Designing a nanobody against a bS18 acetyltransferase

How can a binder cover greasy side chains without stranding the charged groups beside them away from water? That is the problem posed by this site on the [ribosomal protein bS18]-alanine N-acetyltransferase from Rhodobacterales, where helices, strands and loops mix both kinds of chemistry. All structures and binding effects here are model predictions, and experiments might show otherwise.

The target sequence is: MRLSAEELAALSARAYIHMKPWNAPAFAGTLEQPASLLVSEPGGFVLGLVVLDEAEILALATDPSLQRQGVGRRLLEAFEAEASTRGAKTVFLEVAAANSPAQRFYSACGYTLTGRRKGYYRHADGTRDDALLMRRALT

The starting binder, a 117-residue nanobody, is: QWQLVESGGGLVQAGGSLRLSCTASGFTFSRANFGWYRQTAGNEREWVAFITSWGSTLYADSVKGRFTISRDNAKNTVYLQMNSLKPEDTAVYYCAAIALSEGSLSWGQGTPVTVSS

The predicted pose of the binder on its target:
Amino acid sequence: MRLSAEELAALSARAYIHMKPWNAPAFAGTLEQPASLLVSEPGGFVLGLVVLDEAEILALATDPSLQRQGVGRRLLEAFEAEASTRGAKTVFLEVAAANSPAQRFYSACGYTLTGRRKGYYRHADGTRDDALLMRRALT
Amino acid sequence: QWQLVESGGGLVQAGGSLRLSCTASGFTFSRANFGWYRQTAGNEREWVAFITSWGSTLYADSVKGRFTISRDNAKNTVYLQMNSLKPEDTAVYYCAAIALSEGSLSWGQGTPVTVSS
């Protein structure tokens, strides 16, 4: 089942608390890009880009009401499977250093820290945070 | 408050070259992915080229081997080098940014390119 750009934006707005959620035009514009890959179900999504042998996760969100039901892991695994079918050998992402829940989620899914960019993210209150680069090799 | 400004368009003879520029402000340039698109009158916008924040590039088949997209993070600028131009490349060219942390898509105002035979 594929969520519309409006449904993605609504879910993003409910799920994101450490960074600005994407609006519907941003989702729509990204989905027009041939490199985009969206995996979604009513309670969550993973959106990324697959370019040659690499994939980047741009956004992952699950409805807070569905926590601890494995939705995020299921969607991430489906994203990785489809990216692999398209030829990706590696998936990577950036996450704010202050976003401990996301870091723990990706670590539990086999991602490892490969880099850090100081002051890369800007929080809503104007403070800055580091970006952590995490990566997983696909088999 | 994202702003993209395209420049470098103009009139050129078939076989010639042009370099388009897209200068960005109001967001962290190095975190954004950029695309070039083009549009002729009465048609939908057509994707041309894409560059990721990590430097990977993709091209539409119609321009592969003739166009090169690049980025200069120090100048907050994305380029489209267009070589071996054909009359079919005549269009208004737009750049677009997909900024991961800002959650918005931004478009430039467009720069017209005319390739005469």

Numbering runs sequentially along each chain and follows no antibody scheme.

Does L105F compromise binding relative to the starting design, whose CDR3 leucine rests on the target's helical A26 and G29? No, it is a predicted improvement and is carried forward. Phenylalanine also reaches target T30, while binder Y37 gains a hydrogen bond to target Q33. The broader ring probably covers the helix more fully.

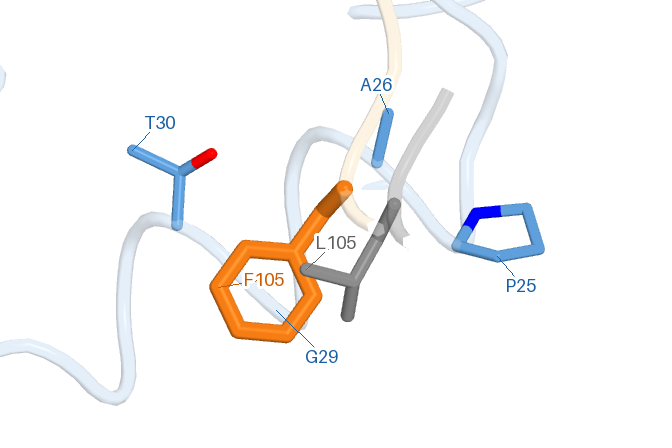
L105F beside target P25, A26, G29 and T30, with the old side chain gray, the new one orange and target residues blue. Only one of the repeated predictions is pictured each time, with dashes for its possible hydrogen bonds; the text goes by what most predictions agree on, which may be fewer bonds.

Does the F105Q variant, which replaces that ring on target A26, G29 and T30, bind less well than the best design so far? Yes, less well in the prediction. Glutamine only grazes target N23 and P25, and binder S101 loses target Y121. A flexible amide seems a poor cover for this helix.

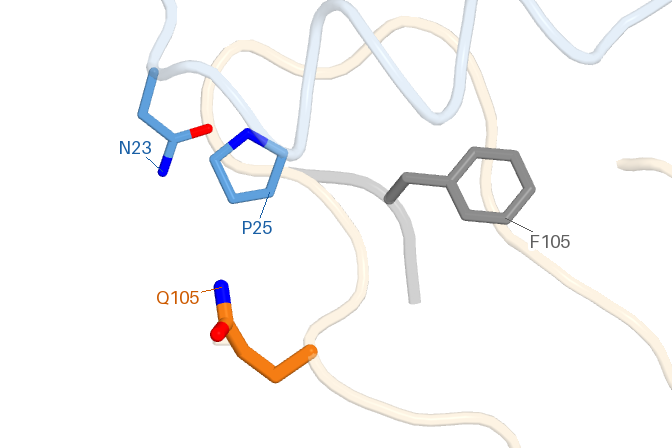
F105Q near target N23 and P25, with the old binder laid onto the new pose.

Does F105S, removing the same ring from the same helix, render the binder less effective? Yes, it is predicted to be far less effective, so F105 stays. Serine merely brushes target P25, A26 and G29, and is probably too small and polar for the spot.

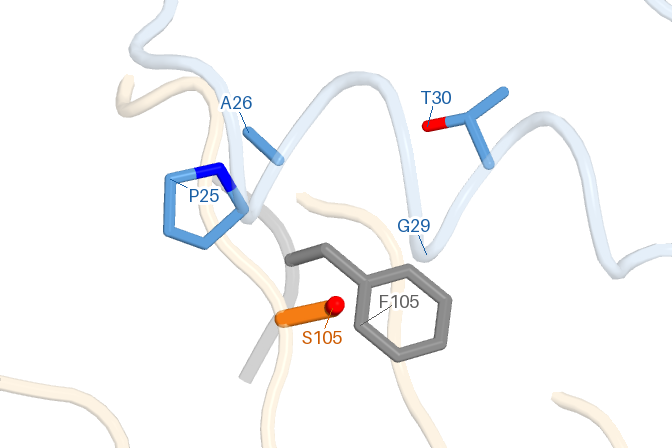
F105S beside target P25, A26, G29 and T30.

In CDR2, T52 touches target V51, while W54 lies against target E54, E56 and F92 and hydrogen-bonds to E54. Is binding compromised by T52S/W54R? Yes, predicted binding suffers greatly. Serine finds no lasting contact, and arginine keeps only F92 while approaching target R135. Lost packing and charge repulsion may both contribute.

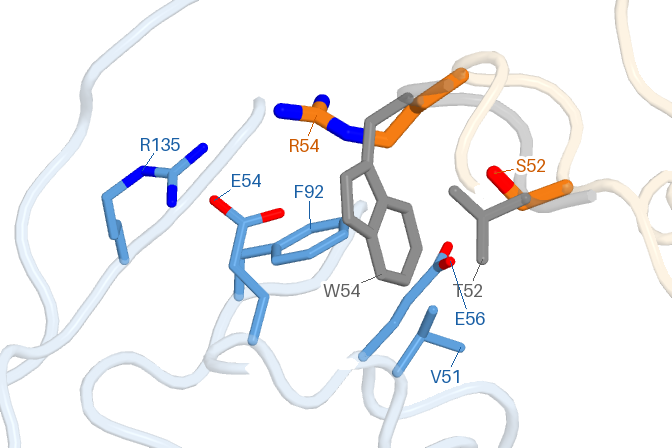
T52S/W54R among target V51, E54, E56, F92 and R135.

Binder T57 skims target L52, and G103 skims target W22, N23 and A26. Does W54R/T57A/G103A, which also takes the tryptophan off its strand contacts, compromise binding? Yes, modelled binding weakens, and this variant too is dropped. The alanines make little contact, and arginine again sits on target F92 near R135. It is the likely liability, though no variant isolates it.

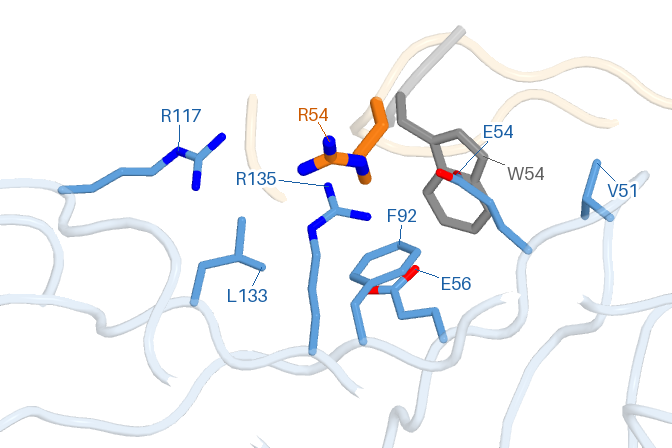
W54R among target E54, E56, F92 and R135.

In CDR3, L100 meets target L58, S101 meets target Y120 and Y121, and G103 has only glancing contacts. Does the L100K/S101A/G103A variant bind less well? No, it is predicted to bind better, and all three substitutions are kept. Lysine retains L58 and forms salt bridges with target E56 and E94. A103 settles on target K20 and W22, while A101 has no steady partner. Lysine plausibly helps by combining a greasy stem with a positive tip, but the credit cannot be divided.

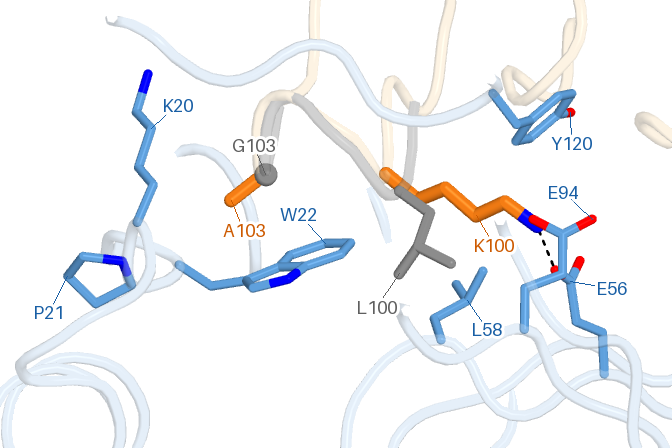
L100K and G103A with target K20, W22, E56, L58 and E94.

Binder W54 covers target E54, E56 and F92, A103 sits on the target's K20 and W22, and F105 lies on the helix. Does W54R/A103G/F105L render the binder less effective? Yes, far less effective by prediction. Arginine forms a salt bridge with target E54 but remains near R135, glycine loosens the loop contact, and leucine loses target T30. These costs probably add up.

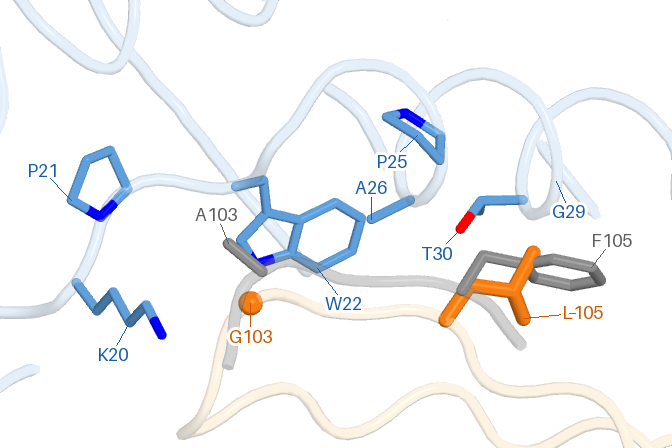
A103G and F105L with target K20, W22, A26, G29 and T30.

Is binding compromised by W54Y/S56Y/A103W, which replaces the same W54 and A103 along with S56, a neighbor of target V51? Yes, computed binding falls sharply. Y54 keeps target F92 and hydrogen-bonds to E94, while Y56 touches target V51 and L52 and hydrogen-bonds to E54. W103 trades target K20 and W22 for M19. Contacts elsewhere disappear, suggesting that the added bulk disturbs the fit.

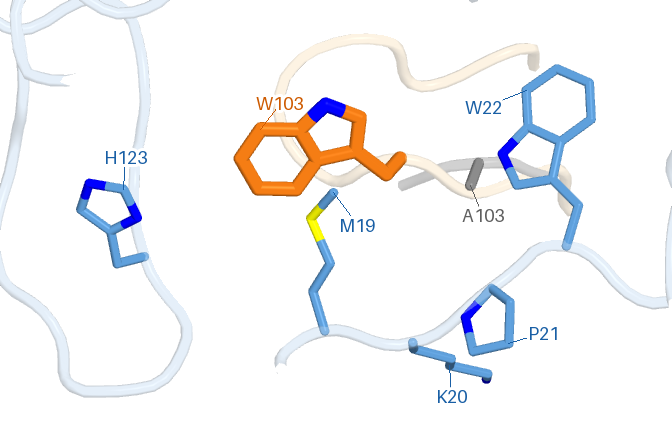
A103W near target M19, K20, P21 and W22.

Binder F50, in CDR2, lies against target Q33, A35, L49 and V51. Does F50Y compromise binding relative to the best design so far? Yes, it is expected to, and F50 stays. Tyrosine holds only L49 and V51, perhaps because its hydroxyl is awkward to bury here.

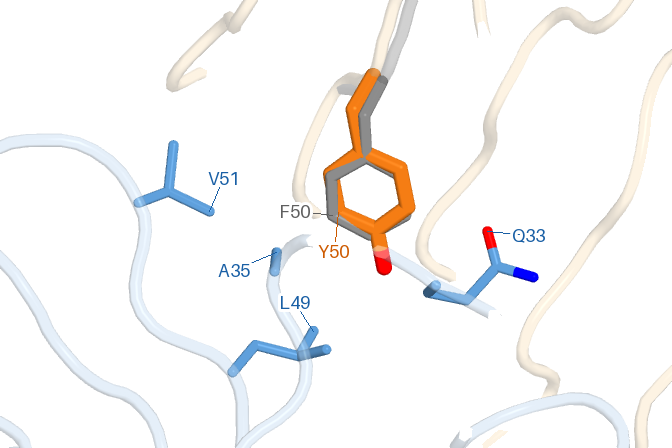
F50Y against target Q33, A35, L49 and V51.

N33 in CDR1 touches target L49, and S104 in CDR3 scarcely reaches target A26. Does the N33H/S104L variant bind less well? No, it is predicted to bind better and becomes the best design so far. Histidine keeps L49 and adds a hydrogen bond to target E56, while leucine only brushes target K20 and A26. The new bond is a plausible cause, although neither substitution is tested alone.

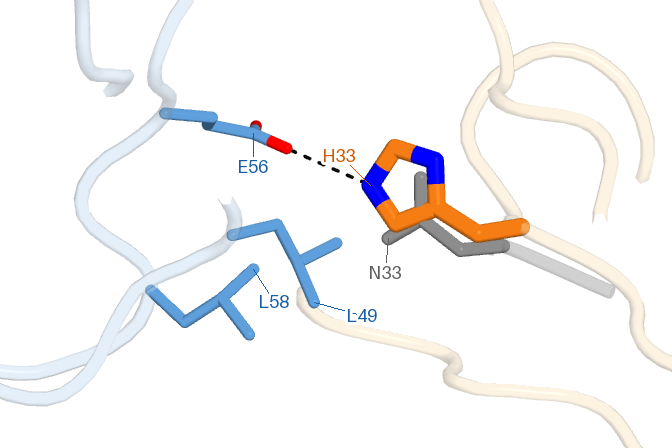
N33H beside target L49, E56 and L58.

Does F50H, replacing the ring now on target Q33, L49 and V51, render the binder less effective? Yes, less effective as modelled. Histidine hydrogen-bonds to Q33 but lets go of L49 and V51. Together with the tyrosine result, this suggests that the position prefers a wholly nonpolar ring.

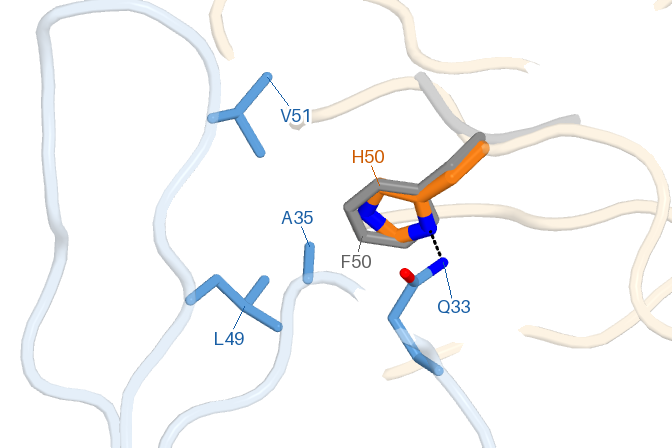
F50H with target Q33, A35, L49 and V51.

Is binding compromised by T52I, at the threonine resting on target V51? Yes, predicted binding drops, so T52 remains. Isoleucine still touches V51, and the contacts do not explain the loss.

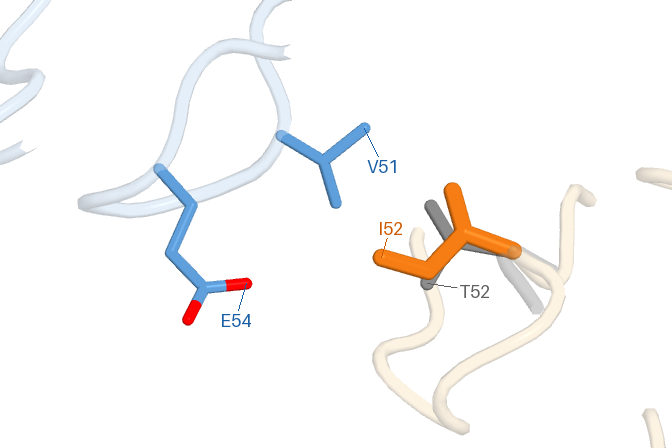
T52I near target V51 and E54.

In CDR3, I98 spans the target's helical T30 and strand residue L49. Does I98V compromise binding? Yes, computed binding is weaker. Valine keeps T30 but loses L49, and binder W107 loses target E32. The shorter side chain apparently cannot bridge helix and strand.

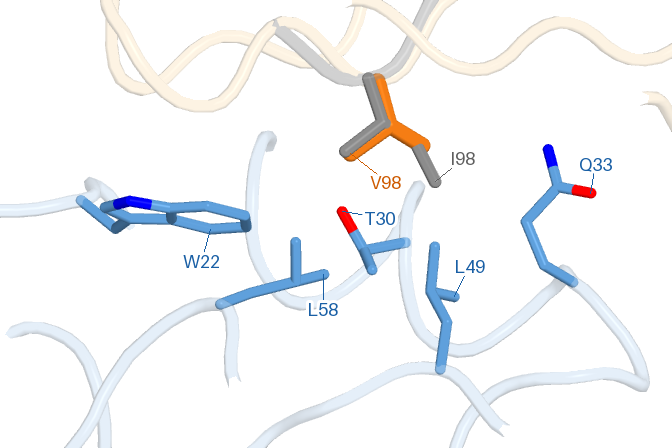
I98V among target W22, T30, Q33 and L49.

Does the A101F variant, replacing an alanine that now touches target Y120, bind less well? No, it is predicted to bind about as well, and alanine is retained. Phenylalanine meets target E94 and Y121 instead, while binder I98 loses target L49, so gains and losses may cancel.

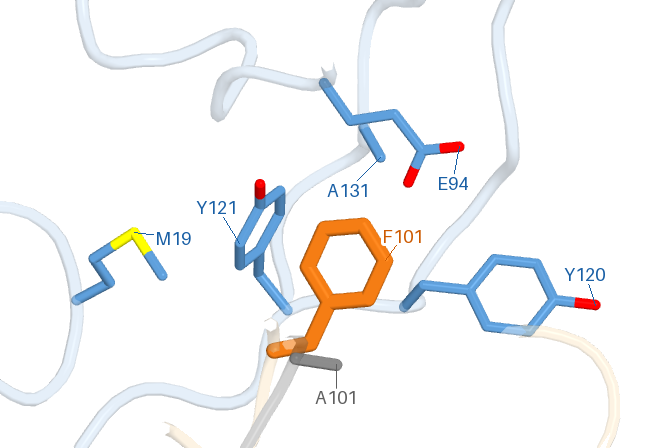
A101F near target E94, Y120 and Y121.

With T52 on target V51 and F105 on target A26, G29 and T30, does T52R/F105H render the binder less effective? Yes, far less effective in the prediction. Arginine hydrogen-bonds to the target backbone at L49 and E54, and histidine does so at G29 but loses T30. The new bonds probably fail to repay the packing lost here and elsewhere, though neither substitution can be blamed alone.

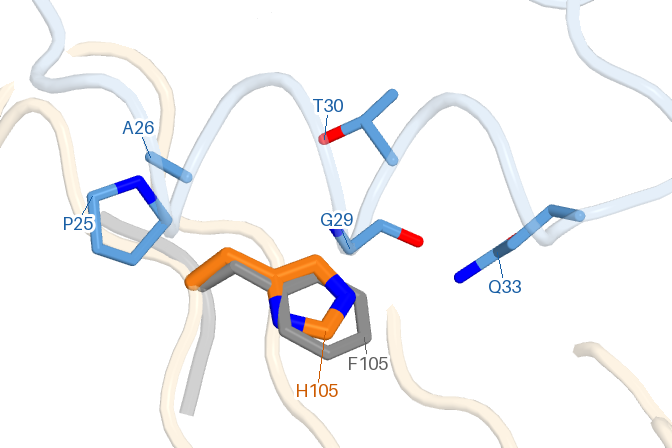
F105H beside target A26, G29, T30 and Q33.

The best design overall carries N33H/L100K/S101A/G103A/S104L/L105F. It is predicted to bind far better than the start, with a confidently modelled interface.

Its sequence is: QWQLVESGGGLVQAGGSLRLSCTASGFTFSRAHFGWYRQTAGNEREWVAFITSWGSTLYADSVKGRFTISRDNAKNTVYLQMNSLKPEDTAVYYCAAIAKAEALFSWGQGTPVTVSS

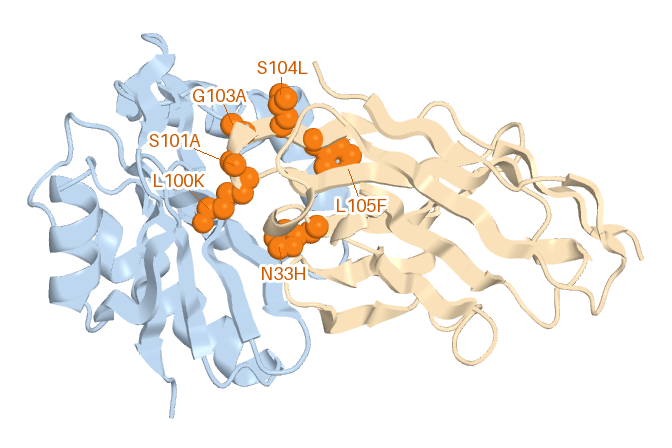
The final complex, with the target pale blue, the binder pale orange and side chains that differ from the start as orange spheres.

What does this target want from a binder? The predictions favor nonpolar cover for its helix and strands: binder F105 on target A26, G29 and T30, binder I98 between target T30 and L49, and binder F50 on target L49 and V51. They also favor keeping T52 beside target V51 and W54 across target E54, E56 and F92. Near target E56 and E94, the preferred design offers a positive K100 and a hydrogen-bonding H33, and it sets a small A103 against the target's K20 and W22, though each arrives with other substitutions. Binder position 101 tolerates either alanine or phenylalanine.

The predictions discourage polar replacements at binder positions 50 and 105, shortening I98, and combinations that put arginine at 52 or 54 or tryptophan at 103. Across these variants, extra hydrogen bonds tend to accompany better predicted binding only when the main nonpolar contacts survive.